Student: How does a binder grip a surface that mixes greasy patches with charged side chains? The target is the DUF6438 domain-containing protein from Longimicrobium: MIRSARTLAAAAVLLASAAGCQPASPAPAALPDGTGSASAGAAVDSLTLTRTRCYGFCPAYRVVLRPSGEVRFQQTWPDSLPEHRGTITPAQFNALVAGADATGFWTLPTLMAEDPAVCGMRRTDSPTTVVGVFGAARSHLVEDYSGCSREPAALRAWEARIDSVAGVSRWVVTPRSR

The starting design is a 68-residue minibinder: GDDDDGGMSPEEKQLREQLAFAKRIVQRLQRILYDNAELISEAEYQRLMKKYQMFMRMVNKVKKALAQ

Tutor: It must cover hydrophobic groups without stranding charges. Here, two helices and their connecting loop face the target's strands and loops. All structures and binding changes are computed, reflecting a prediction of each mutant's interface rather than measurement.

Student: The binder's Ile25 touches target Leu111 and Glu114, and its Glu44 touches target Ser139 and Leu141. Do I25V and E44L together tend to improve or spoil predicted binding?

Tutor: They tend to improve it, and both are kept. The binder shifts, Val25 touches only Glu114, and Leu44 adds target Phe134 and His140. Leucine plausibly suits that partly greasy patch, though either change could be responsible.

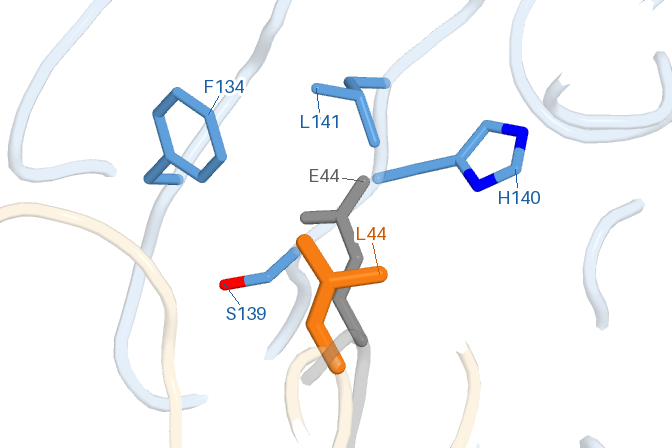
E44L beside target Phe134, Ser139, His140 and Leu141, with the old side chain gray, the new orange and target residues blue. These views use one predicted model apiece and draw its polar contacts as dashes; some don't hold up in repeat predictions, and the text doesn't count them.

Student: Binder Tyr34, Tyr52 and Arg57 make no lasting target contact. Should Y34F with Y52N and R57D count as a predicted gain?

Tutor: No, it is about neutral, and is set aside. The pose moves, but the replacements also lack steady contacts, probably explaining the indifference.

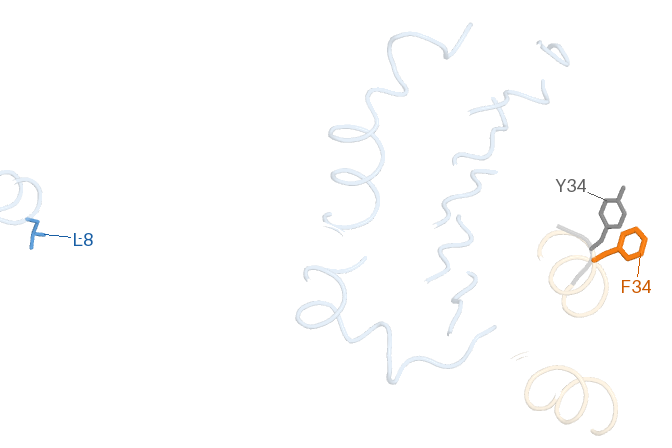
Y34F with target Leu8.

Student: Binder Leu48 rests against target Thr110 and Leu141. What happens with L48R?

Tutor: Predicted binding deteriorates sharply, and no reliable complex emerges. Arginine probably forces a charge into a hydrophobic contact.

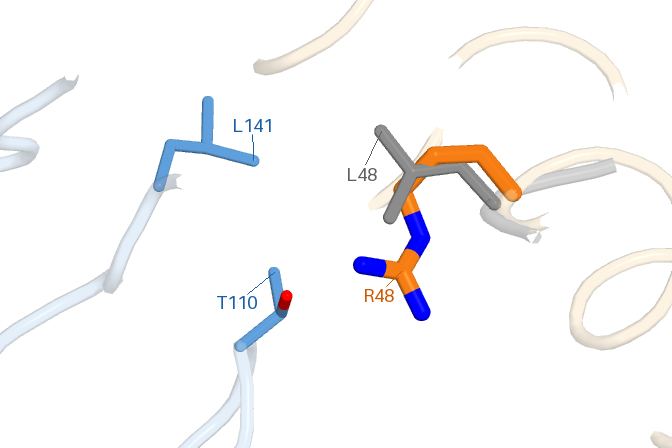
L48R overlaid on the earlier pose, with target Thr110 and Leu141.

Student: Binder Leu44 covers target Phe134, Ser139, His140 and Leu141. Should I expect L44Q to leave binding intact?

Tutor: Expect it to worsen. Gln44 retains only Ser139 and Leu141, and the shifted binder loses hydrogen bonds from its Ser41 to target Ser139 and its Arg47 to target His140. In this setting, leucine seems to cover Phe134 better.

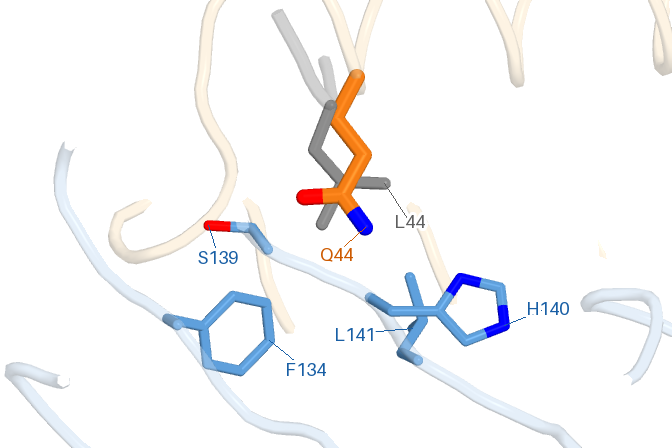
L44Q with target Phe134, Ser139, His140 and Leu141.

Student: Binder Arg28 forms salt bridges with target Glu114 and Glu143. Is R28F predicted to bind more or less avidly than the best design so far?

Tutor: Less avidly. Phe28 lies against target Leu111, Val130 and Glu143 in an altered pose, but that packing apparently cannot replace two charge pairs.

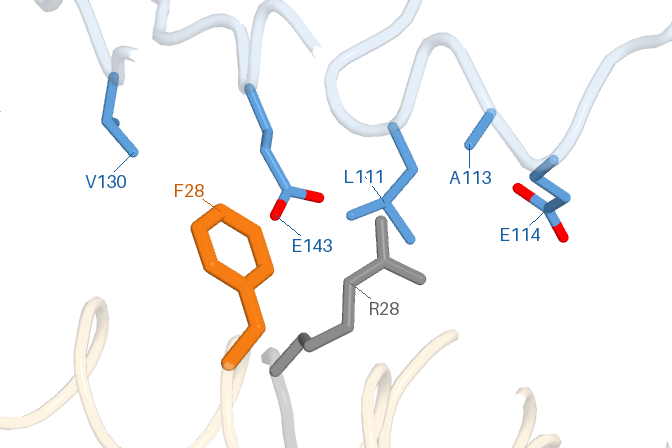
R28F with target Leu111, Ala113, Glu114, Val130 and Glu143.

Student: Binder Gln30 and Tyr34 have no steady contacts, and its Lys51 grazes target Leu111. Do Q30R, Y34F and K51A leave predicted binding unchanged?

Tutor: No, it falls steeply, with no dependable pose. Such sparse contacts don't explain that. Y34F appeared in a neutral mutant, so suspicion leans toward the other two.

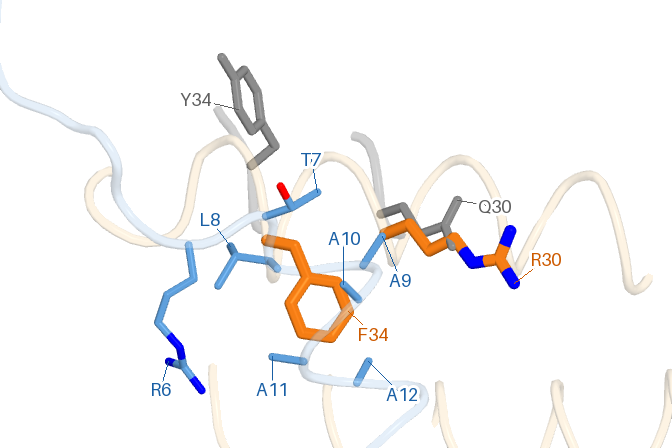
Y34F and Q30R overlaid on the earlier pose, with target Arg6 through Ala12.

Student: Binder Asp35 has a backbone hydrogen bond with target Arg62, while its Lys51 skims target Leu111. Do D35G and K51R help or spoil binding?

Tutor: They spoil it in the prediction. Both contacts persist, but the binder moves and its Ser41 loses the bond to target Ser139. Glycine may loosen the helix, though the changes aren't separated.

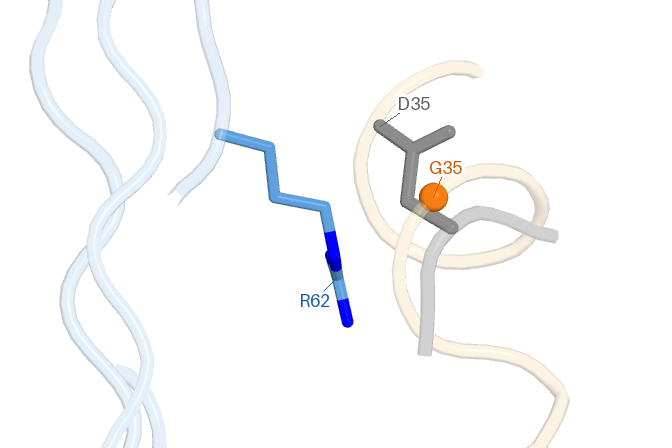
D35G with target Arg62.

Student: Binder Leu29 touches target Leu111, its Ile32 touches target Leu141, and its Leu33 has no regular partner. Is L29V with I32W and L33F a predicted gain?

Tutor: No, a large loss, without a credible placement. Tryptophan may crowd the interface, valine may fall short, or phenylalanine may disturb the binder's own packing.

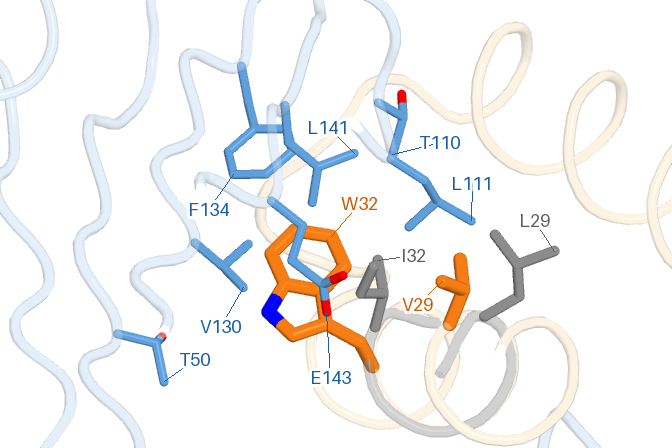
I32W and L29V overlaid on the earlier pose, with target residues including Leu111, Val130 and Leu141.

Student: Binder Leu29 meets target Leu111, its Leu39 meets target Ser46 and Phe134, and its Leu44 covers the Phe134 patch. What happens with L29Q, L39F and L44E?

Tutor: Predicted binding deteriorates greatly, leaving no trustworthy pose. Altering three leucine contacts at once may sacrifice too much hydrophobic fit, but no single change can be blamed.

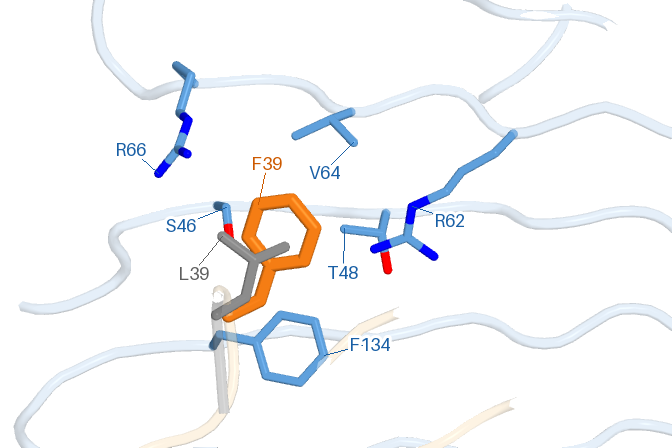
L39F overlaid on the earlier pose, with target residues including Ser46, Arg62 and Phe134.

Student: Binder Phe21 leans on target Glu114, and its Arg47 hydrogen-bonds to target His140 and the Ser139 backbone. Should I expect F21V with R47F to alter binding?

Tutor: Yes, expect it to be far worse, with the placement unresolved. Phenylalanine cannot donate arginine's hydrogen bonds, and valine offers less surface; either could matter.

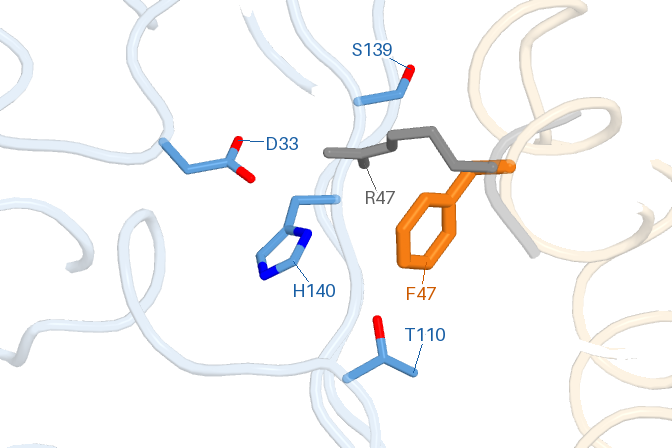
R47F overlaid on the earlier pose, with target Asp33, Thr110, Ser139 and His140.

Student: Binder Leu39 touches target Ser46 and Phe134, and its Leu44 spans Phe134 and Ser139 through Leu141. Do L39I and L44E give more or less avid predicted binding?

Tutor: Less avid. Ile39 moves to target Thr48 and Val64, and Glu44 retains only Phe134. Binder Asn36 loses its bond to target Arg62, and binder Arg28 nears the like-charged target Arg122. The rearrangement as a whole may be the cost.

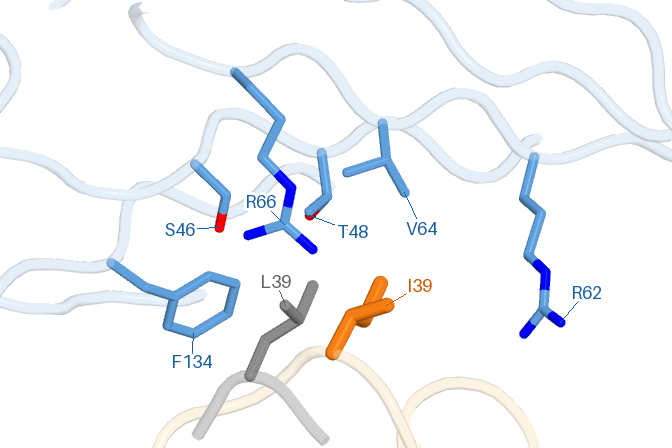
L39I with target residues including Thr48, Val64 and Phe134.

Student: Binder Phe21 contacts target Glu114, while its Asn36 bonds to target Arg62 and touches Phe134. Do F21R and N36I leave predicted binding unchanged?

Tutor: No, it drops heavily, and no convincing complex forms. Isoleucine's side chain cannot hydrogen-bond, and the new arginine might repel target Arg122.

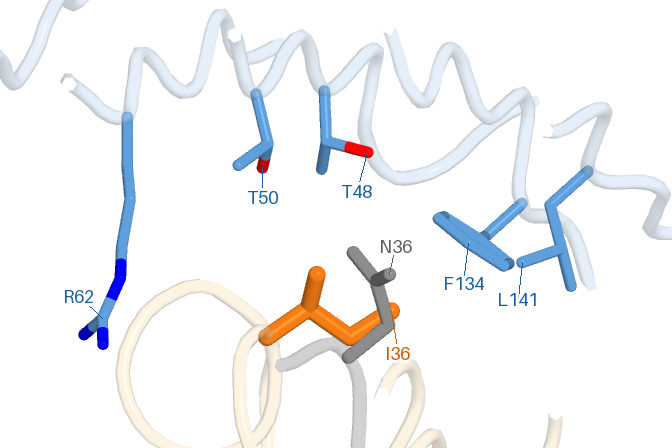
N36I with target Thr48, Thr50, Arg62, Phe134 and Leu141.

Student: Binder Ile40, in the loop, only brushes target Phe134. Does I40L tend to improve or spoil predicted binding?

Tutor: It tends to improve it, and is carried forward. Leu40 still only brushes Phe134, but binder Ile32 gains target Val130 while binder Ser41 loses its bond to Ser139. The different branching may help by reseating the binder.

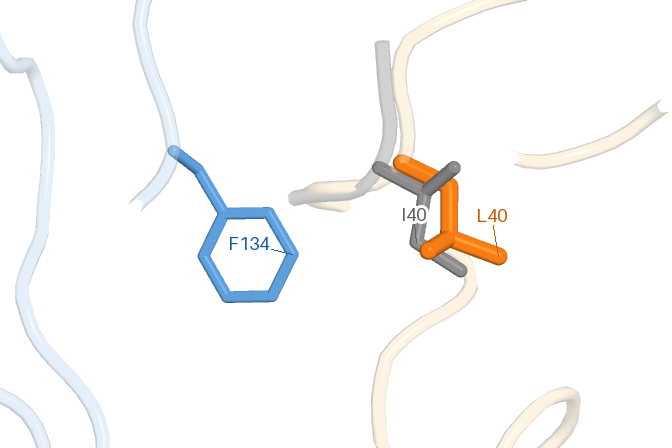
I40L with target Phe134.

Student: Binder Asp35 has its backbone bond with target Arg62, its Ser41 grazes target Ser139, and its Leu44 touches target Phe134, Ser139 and His140. Is D35A with S41P and L44E a predicted gain?

Tutor: Yes, and all three stay. Ala35 lightly touches target Thr50 and Arg62, Pro41 settles on Phe134, and Glu44 keeps Phe134 and Ser139. In the new pose, binder Arg24 pairs with target Glu114, though binder Asn36 leaves Arg62 and Phe134. Perhaps proline stiffens the loop and covers Phe134, making Leu44 dispensable, but credit belongs to the set.

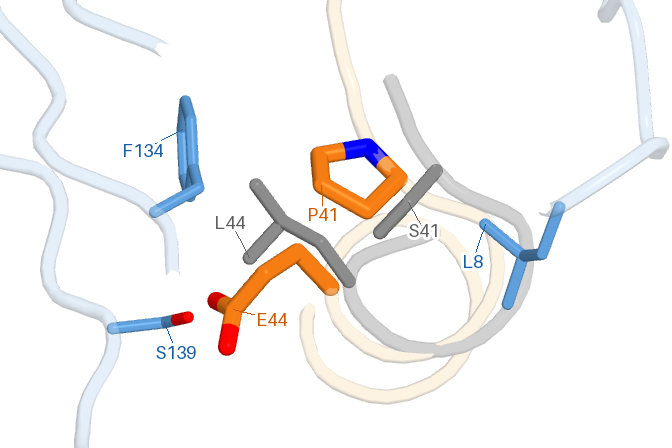
L44E and S41P with target Leu8, Phe134 and Ser139, the old binder overlaid on the new pose.

Student: Binder Leu39 now sits against target Thr48, Arg62 and Val64. What happens with L39I alone?

Tutor: Predicted binding improves, so it is kept. Ile39 has the same partners in a shifted pose, suggesting a subtle matter of shape. Its earlier loss came alongside L44E and before the other loop changes, so context probably matters.

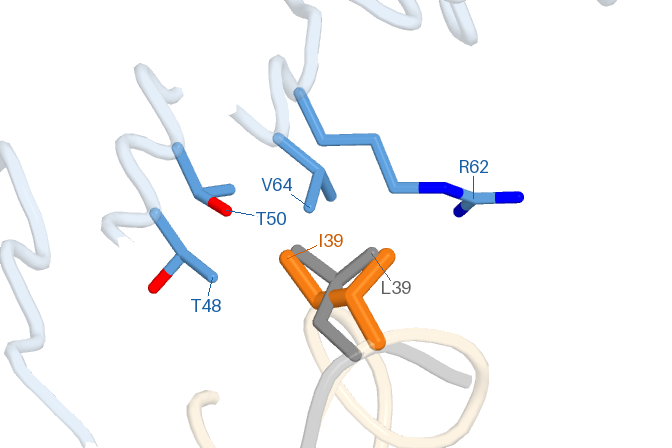
L39I with target Thr48, Thr50, Arg62 and Val64.

Student: Binder Asn36 now hydrogen-bonds to target Thr50, and its Met56 has no steady contact. Should I expect N36D with M56Q to leave binding intact?

Tutor: Yes, predicted binding stays about level, and neither is adopted. Asp36 keeps the Thr50 bond, probably because it resembles asparagine, and Gln56 finds no partner. Target Arg62 gains a backbone bond with binder Ala35 but loses packing against binder Glu38.

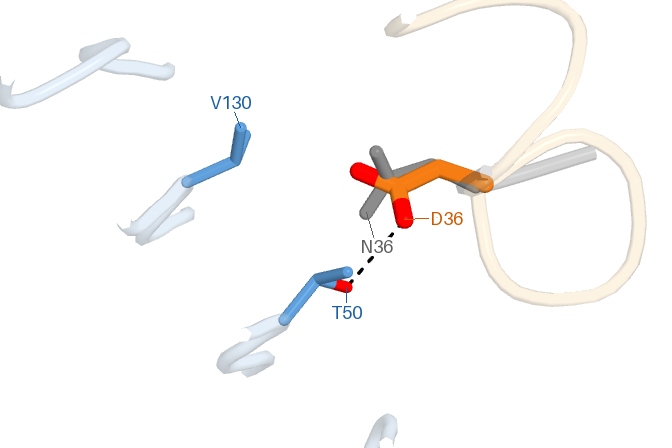
N36D with target Thr50 and Val130.

Student: Which design is best overall?

Tutor: The one carrying I25V, D35A, L39I, I40L and S41P, with Glu44 restored. It is predicted to bind far better than the start, through a confidently modelled interface: GDDDDGGMSPEEKQLREQLAFAKRVVQRLQRILYANAEILPEAEYQRLMKKYQMFMRMVNKVKKALAQ

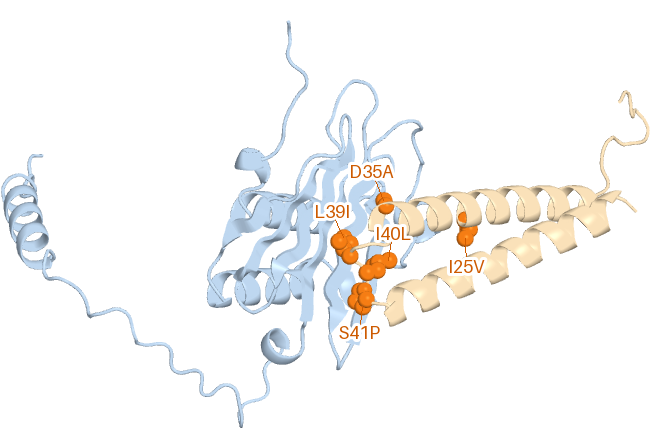
The whole final complex, target pale blue and binder pale orange, with side chains differing from the start as orange spheres.

Student: So what does this target want?

Tutor: The predictions favor arginines at binder positions 24 and 28, paired with target Glu114 and, for Arg28, Glu143, despite the nearby target Arg122. They favor aliphatic side chains at binder 25 and 29 against target Leu111, and at 32 against Leu141.

Around the binder's loop, they favor Ile39 on target Thr48, Arg62 and Val64, with Leu40 and Pro41 on Phe134. Binder position 36 suits a small polar partner for target Thr50, and binder Glu38 pairs with Arg62. Binder position 44 depends on its setting: leucine beats glutamine earlier, yet glutamate serves with the revised loop.

The predictions argue against arginine at binder 48 and phenylalanine at 28. More tentatively, since these changes come in groups, avoid bulk at 32, glycine at 35, a hydrophobic residue at 36, and replacing the binder's Phe21, Leu29 or Arg47.